User: The target is glutathione transferase, an enzyme that attaches glutathione to other molecules. Its site here is mostly helical, with some loops, and the binder is a nanobody.

Target sequence: MKIYQARIAPNPRRVRIFLAEKDIAMEYVEVDIQKGEQYSPEFKQKNVLGLLPVLELDDGSHLSESIAICRYFEEVQPEPLLFGRDAKEKAIVEMWIRRCDFYFMFPTGMCFQNTSDYFKGLKRQVPEWGELCREKSAKFFNLLNNHFEHNDYLAGDYFSIADISAFCTVDFAKVIQQRIQPEHTHLQRWYDAVAARPSSKA

Starting nanobody: EVQLVESGGGLVQPGRSLTLSCAASGFTISKYDVGWYRQAPGKQRELVAAIVLGNTEYADSVKGRFTISRDNAKNSIYLQMNSLRPEDTALYYCAAEGLGGSTKPNYWGQGTQVTVSS

Modelled complex:
């Protein structure tokens, strides 16, 4: 098995951290985003959306969506559990995964894609939309700080894929000049705890 | 064997300029996001300037006065500091971070002192 990815991208990083938490070795194949390799006809055979990451299974079939890939590996090797244990924990983890995807990763990515010269010539850019998304991303930083005042992790008192997702997005936000601020004391505490895990360097 | 070595610090008068250099050895600087940090006496280390996936970022206190640049052929990064003020006095570090996917620096320099006083 191998994973097509870009090291600069936050969604492939979610998978790398997840697999490292489970001690699963993987071959990673770099895709050149600046050359637009993900939009080639060849790559679209692997993922019709031209997005990363993509898992290639041993039978040659392909699975995309970083959370779907992580969920596949949770089923293959459940321990340590990262999607929750019982129905309630699994629902809470799913709730936070979706919050992070729709209201944090998406606006952060849209800001980057629509305001950065990194994508110049690769896609049509709408700078005003990008700036609105910057505001939404900043709002989520404040939401996280408030949440971590009373919680050790996103889903409660246990580490999960939801924390991996938020952590990758907090780090990624530097590409839109968004960083943890001094007043974000609870967010900083949570960030330091996740960053102290060996998997954070995957 | 991996090193970041800062140079160009010194004592300067307010209003003057100074250029800091940081030479990388044992790795290829172009494969990293890069930044300059500073630590004044009694304060925490703070980001001064960064290049993240080709985009520059500056601390509000230095915007319009400082410029970060990178020369990949020389495996080096630079910080041009203009209109220096006494509050810019600090130990300045260069750093290389994971490209696009991490804010923790992989490598730190040992620092070069900048002192701005009359």
């Amino acid at each position: 098995m191998k994973i097509y990815q870009a090291r600069i991208a936050p969604n492939p990083r979610r998978v790398r951290i997840f697999l490292a938490e489970k001690d699963i070795a993987m071959e990673y194949v770099e895709v050149d985003i600046q050359k637009g390799e993900q939009y080639s006809p060849e790559f679209k055979q692997k993922n019709v959306l031209g997005l990363l990451p993509v898992l290639e299974l041993d039978d040659g079939s392909h699975l995309s969506e970083s959370i779907a890939i992580c969920r596949y590996f949770e089923e293959v090797q459940p321990e340590p559990l990262l999607f929750g244990r019982d129905a309630k924990e699994k629902a809470i983890v799913e709730m936070w995964i979706r919050r992070c995807d729709f209201y944090f990763m998406f606006p952060t990515g849209m800001c980057f894609q629509n305001t950065s010269d990194y994508f110049k010539g690769l896609k049509r850019q709408v700078p005003e939309w990008g700036e609105l998304c910057r505001e939404k991303s900043a709002k989520f930083f404040n939401l996280l700080n408030n949440h971590f005042e009373h919680n050790d992790y996103l889903a409660g008192d246990y580490f999960s894929i939801a924390d991996i997702s938020a952590f990758c997005t907090v780090d990624f936000a530097k590409v839109i000049q968004q960083r943890i601020q001094p007043e974000h004391t609870h967010l900083q505490r949570w960030y330091d705890a996740v960053a102290a895990r060996p998997s954070s360097k995957a | 064997e991996v090193q970041l070595v800062e140079s160009g610090g010194g004592l300067v008068q307010p209003g003057r300029s100074l250029t800091l250099s940081c030479a990388a050895s044992g790795f290829t600087i172009s494969k990293y996001d890069v930044g300059w940090y500073r630590q004044a006496p009694g304060k925490q280390r703070e980001l001064v300037a960064a290049i993240v996936l080709g985009n520059t970022e500056y601390a509000d206190s230095v915007k319009g006065r400082f410029t970060i640049s990178r020369d990949n052929a020389k495996n080096s990064i630079y910080l041009q500091m203009n209109s220096l003020r006494p509050e810019d006095t600090a130990l300045y570090y260069c750093a290389a971070e994971g490209l696009g996917g991490s804010t923790k620096p992989n490598y730190w320099g040992q620092g070069t002192q900048v002192t701005v006083s009359s």

Advisor: All structures and binding outcomes here come from computation, not measurement. Numbering runs sequentially along each chain, without an antibody scheme.

User: In CDR2, Asn55 hydrogen-bonds to target Ser116. How does mutating asparagine 55 to tyrosine affect complex formation?

Advisor: Complex formation is predicted to be strongly disfavoured. No reliable pose emerges, but the ring may be too large to replace the short polar contact.

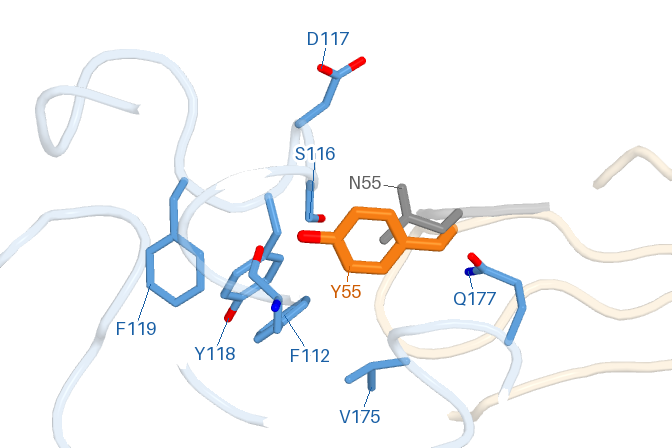
Asparagine 55 to tyrosine, overlaid on the earlier pose, with the old side chain gray, the new one orange and target residues, including Ser116 and Tyr118, blue. These views use one predicted model apiece and draw its polar contacts as dashes; the discussion ignores those that don't recur across predictions.

User: Val52 rests against target Lys174 and Val175. Does valine 52 to glycine gain or lose affinity?

Advisor: It loses much of its predicted affinity, and its placement is uncertain. Removing the side chain probably leaves a gap in the hydrophobic packing.

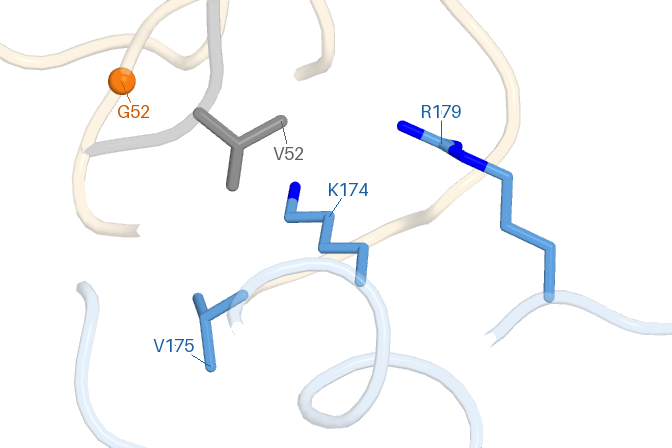
Valine 52 to glycine, beside target Lys174, Val175 and Arg179.

User: Thr56 only grazes target Gln177. Does threonine 56 to arginine compromise recognition?

Advisor: No, predicted recognition is about the same. Arginine finds no lasting partner, suggesting a peripheral position. The starting sequence remains the working design.

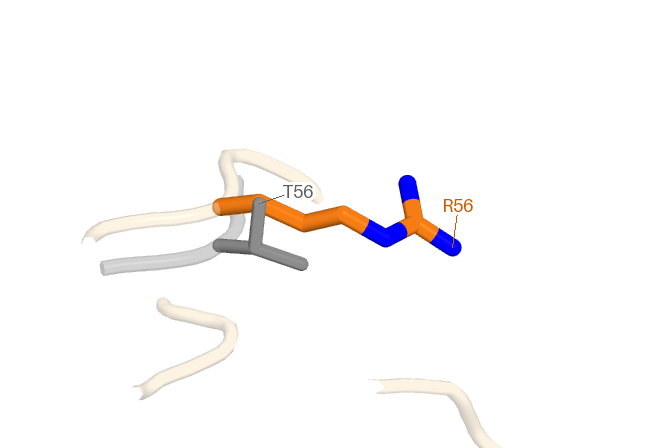
Threonine 56 to arginine, with no target residue close enough to draw.

User: In CDR3, Gly98 and Gly101 make backbone hydrogen bonds to target Lys174 and Arg13, respectively. Do glycine 98 to serine and glycine 101 to serine together do anything to binding?

Advisor: Yes, they greatly weaken predicted binding, leaving no dependable pose. The loop may need glycine's flexibility at one of these positions, but this design cannot say which.

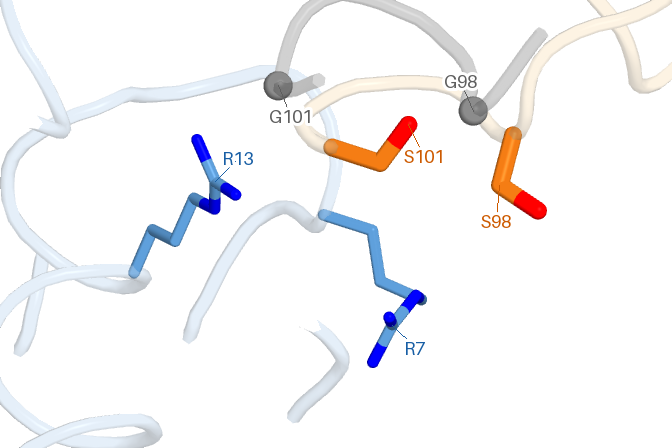
Glycines 98 and 101 to serine, overlaid on the earlier pose near target Arg7 and Arg13.

User: Predict the effect of glycine 101 to threonine alone, at that backbone contact with target Arg13.

Advisor: Complex formation is predicted to be favoured. Thr101 keeps the bond and also packs against target Ile8 and Arg13, probably filling space that glycine leaves empty. This becomes the working design.

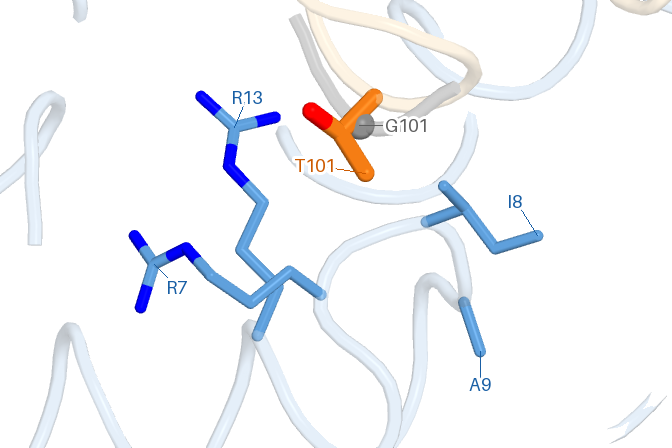
Glycine 101 to threonine, beside target Ile8 and Arg13.

User: Gly98 bonds to target Lys174, while Asn106 in CDR3 has no stable partner. Is affinity gained or lost with glycine 98 to glutamate plus asparagine 106 to aspartate?

Advisor: Predicted affinity falls. Glu98 loses the bond, and Asp106 just brushes target Lys201. Binder Thr101 loses its packing with target Ile8, and binder Thr103 shifts its packing from target Asp171 and Lys174 to Tyr191, suggesting a rearranged loop.

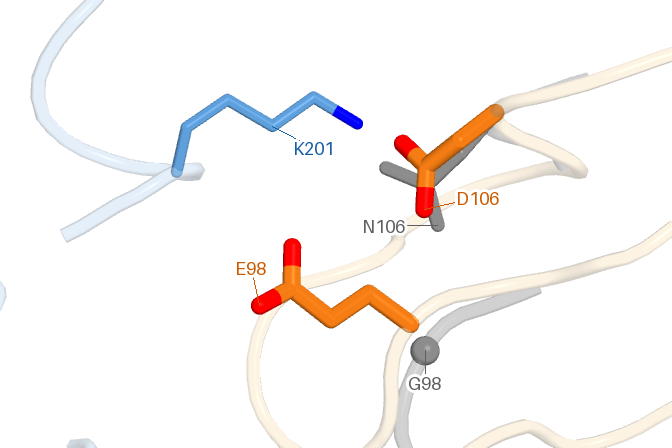
Glycine 98 to glutamate and asparagine 106 to aspartate, with target Lys201.

User: Does glycine 98 to glutamate alone, at the same bond to target Lys174, compromise recognition?

Advisor: Yes, predicted recognition suffers. Glu98 again holds no contact. Binder Gly100 gains a backbone bond to target Arg16, but binder Thr101 leaves target Ile8, and binder Thr103 loses its hydrogen bonds to target Asp171. Gly98 probably permits a loop shape that side chains disturb, and it stays.

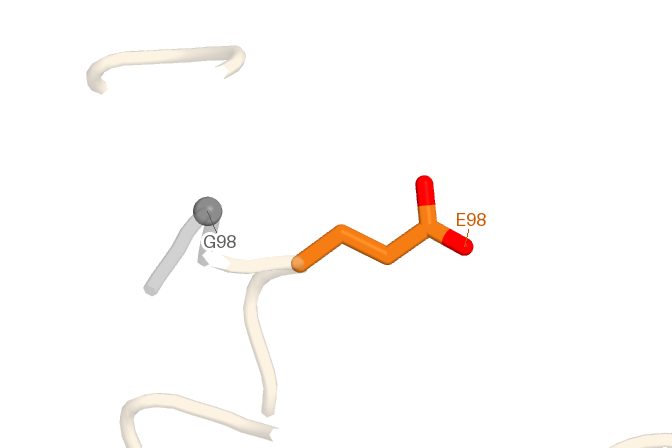
Glycine 98 to glutamate, with no target residue close enough to draw.

User: Lys104 in CDR3 lightly touches target Tyr191 and Ala195, and binder Asn106 still lacks a partner. Does lysine 104 to asparagine with asparagine 106 to aspartate change binding at all?

Advisor: Yes, the pair strengthens predicted binding and joins the working design. Asn104 skims target Tyr191, Ala195 and Lys201, and Asp106 also just reaches that lysine. Removing a positive charge and adding a negative one may suit it, though neither mutation can be credited alone.

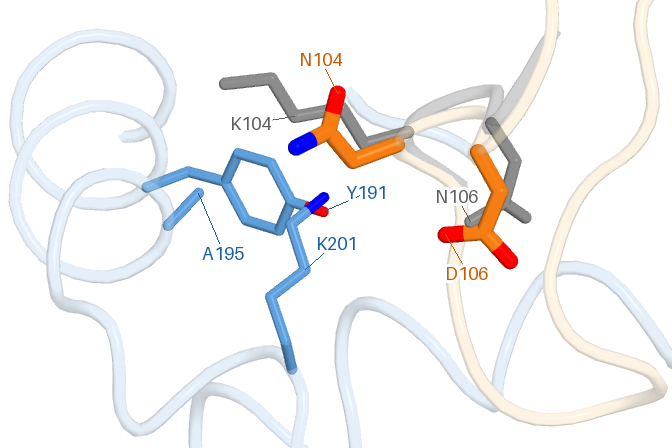
Lysine 104 to asparagine and asparagine 106 to aspartate, near target Tyr191, Ala195 and Lys201.

User: Leu99 in CDR3 lies against target Ile8. What does leucine 99 to glutamine do to complex formation?

Advisor: It is predicted to favour the complex, and is carried forward. Gln99 makes only glancing contact with target Arg7, Ile8 and Lys174, so its contacts do not explain the gain.

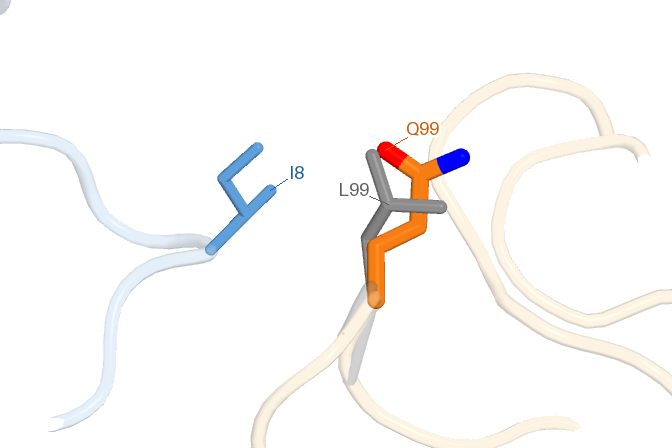
Leucine 99 to glutamine, beside target Ile8.

User: Leu53 in CDR2 nestles against target Phe112, Tyr118 and Val175, and binder Asp106 now forms a salt bridge with target Lys201. Do leucine 53 to proline and aspartate 106 to glycine together gain or lose affinity?

Advisor: Predicted affinity drops sharply. Pro53 trades target Phe112 for Ile8 and a backbone bond to Ser116, while Gly106 loses the salt bridge. Binder Asn55 switches from target Ser116 to Gln177, and binder Thr103 loosens its hold on target Asp171. Either mutation, or both, could be responsible.

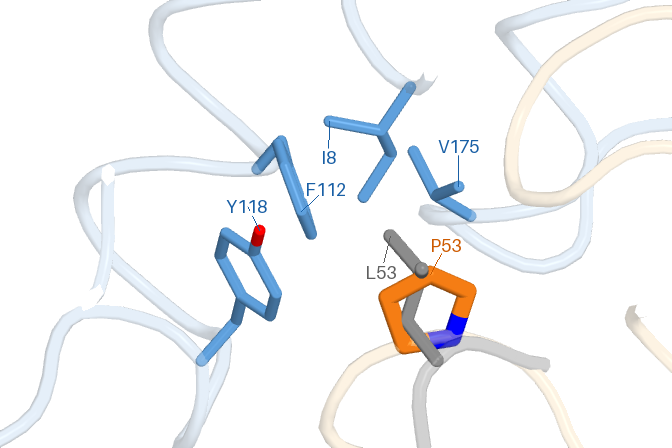
Leucine 53 to proline, among target Ile8, Phe112, Tyr118 and Val175.

User: Val52 sits against target Lys174 and Val175. Thr103 in CDR3 hydrogen-bonds to target Asp171 and Tyr191 and packs against Asp171 and Lys174. Does valine 52 to leucine with threonine 103 to asparagine compromise recognition?

Advisor: Yes, severely in the prediction, and no trustworthy pose remains. Both new side chains reach farther and may fit these snug positions poorly, but their effects cannot be separated.

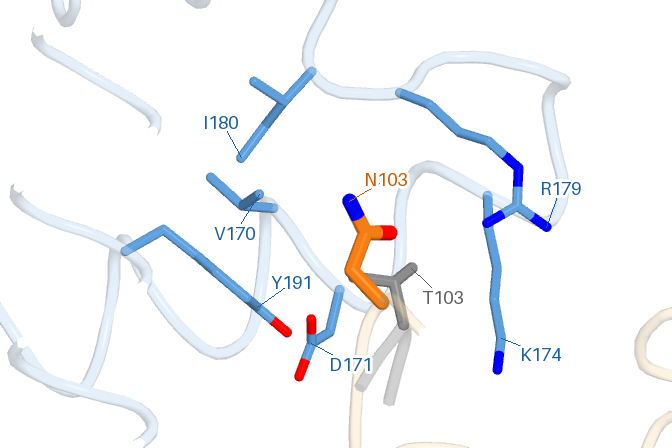
Threonine 103 to asparagine, near target Asp171, Lys174 and Tyr191.

User: Asn55 bonds to target Ser116, and binder Thr101 packs against target Ile8 and Arg13. Does asparagine 55 to threonine with threonine 101 to serine do anything to binding?

Advisor: Yes, it weakens predicted binding. Thr55 scarcely reaches target Ser116 and Gln177. Ser101 keeps the backbone bond to target Arg13 and bonds to the backbone of target Arg7, but loses the packing. The losses at either position may explain the decline.

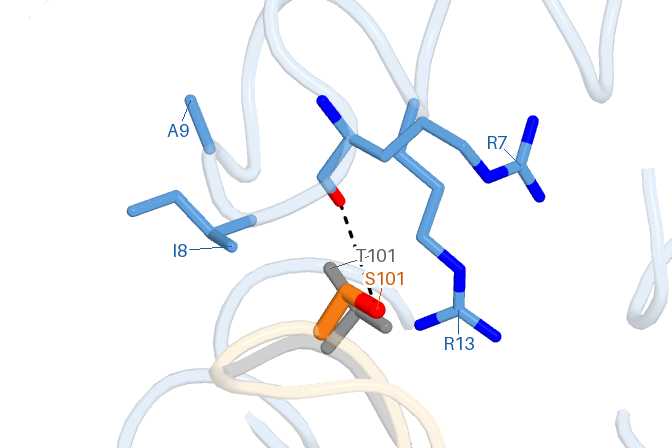
Threonine 101 to serine, beside target Arg7, Ile8 and Arg13.

User: Gly100 in CDR3 lightly contacts target Ile8, Asp171, Phe172, Lys174 and Val175. Predict the outcome of glycine 100 to tryptophan.

Advisor: Complex formation is predicted to be heavily disfavoured, with no convincing placement. So enclosed a position probably lacks room for the rings.

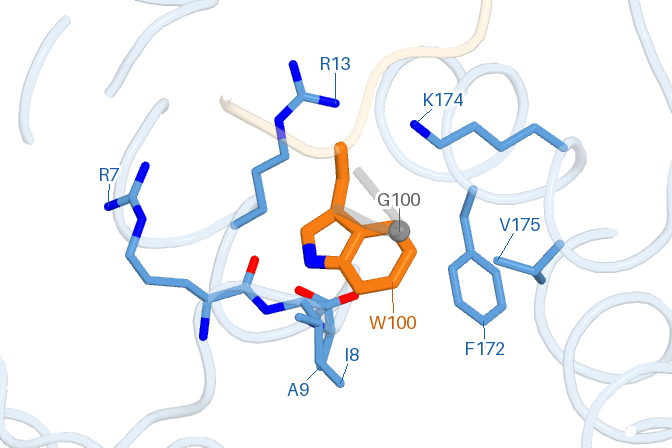
Glycine 100 to tryptophan, overlaid on the earlier pose among target Ile8, Phe172, Lys174 and Val175.

User: Glu57 in CDR2 packs against target Gln177 and Arg179, forming a salt bridge with the latter. Does glutamate 57 to glutamine gain or lose affinity?

Advisor: Neither, as predicted affinity stays about level. Gln57 loses the bridge but still meets target Gln177 and bonds to the backbone of target Lys174, while binder Leu53 picks up target Ile8. These contacts may compensate. The working design keeps Glu57.

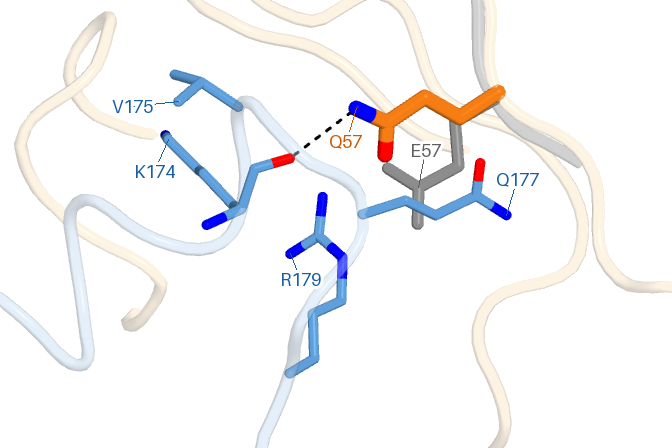
Glutamate 57 to glutamine, near target Lys174, Gln177 and Arg179.

User: Asn55 still bonds to target Ser116. Does asparagine 55 to tyrosine compromise recognition in the current working design?

Advisor: Yes, predicted recognition is again far worse, without a reliable pose. The altered CDR3 apparently cannot offset a bulky ring here.

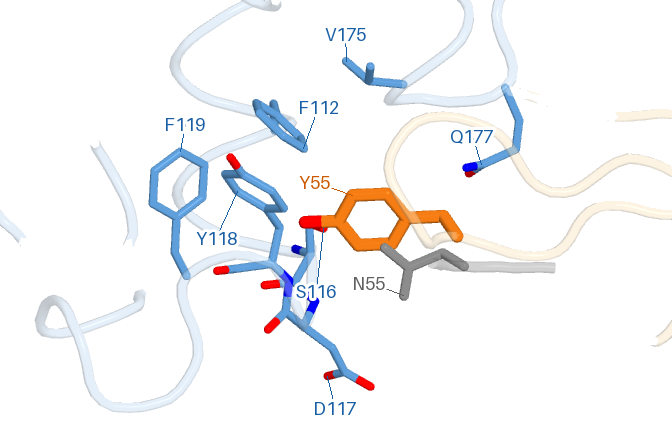
Asparagine 55 to tyrosine, overlaid on the earlier pose near target Ser116, Tyr118 and Gln177.

User: Which design is best overall?

Advisor: The working design, carrying leucine 99 to glutamine, glycine 101 to threonine, lysine 104 to asparagine and asparagine 106 to aspartate. It is predicted to bind far better than the start, with a confidently modelled interface.

Its sequence: EVQLVESGGGLVQPGRSLTLSCAASGFTISKYDVGWYRQAPGKQRELVAAIVLGNTEYADSVKGRFTISRDNAKNSIYLQMNSLRPEDTALYYCAAEGQGTSTNPDYWGQGTQVTVSS

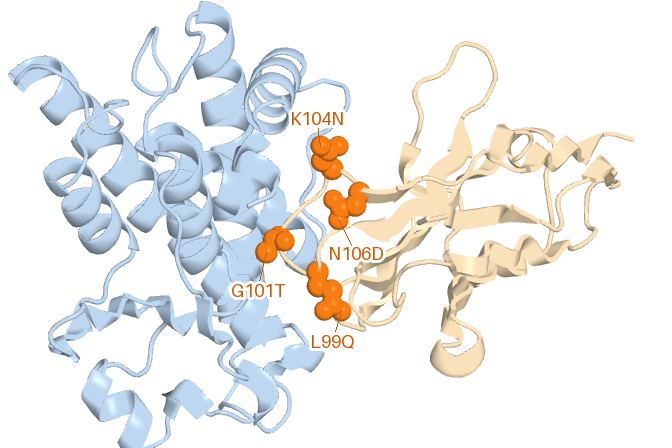
The whole final complex, with the target pale blue, the binder pale orange and side chains that differ from the start as orange spheres.

User: What does this target want from a binder?

Advisor: The predictions favour surrounding target Lys174, with salt bridges from binder Asp33 and Glu97 and backbone bonds from binder Gly98 and Ser102. Hydrophobic binder Val52 and Leu53 cover the patch around target Val175, and the binder's compact, polar Asn55 meets target Ser116.

In CDR3, they favour threonine at 101 against target Ile8 and Arg13, and retain it at 103 against target Asp171 and Tyr191. They also prefer glutamine to leucine at binder position 99, and the binder's neutral Asn104 with acidic Asp106 near target Lys201.

Binder positions 56 and 57 tolerate arginine and glutamine, respectively. The predictions argue against adding a side chain at 98, putting large rings at 55 or 100, and removing the side chain at 52.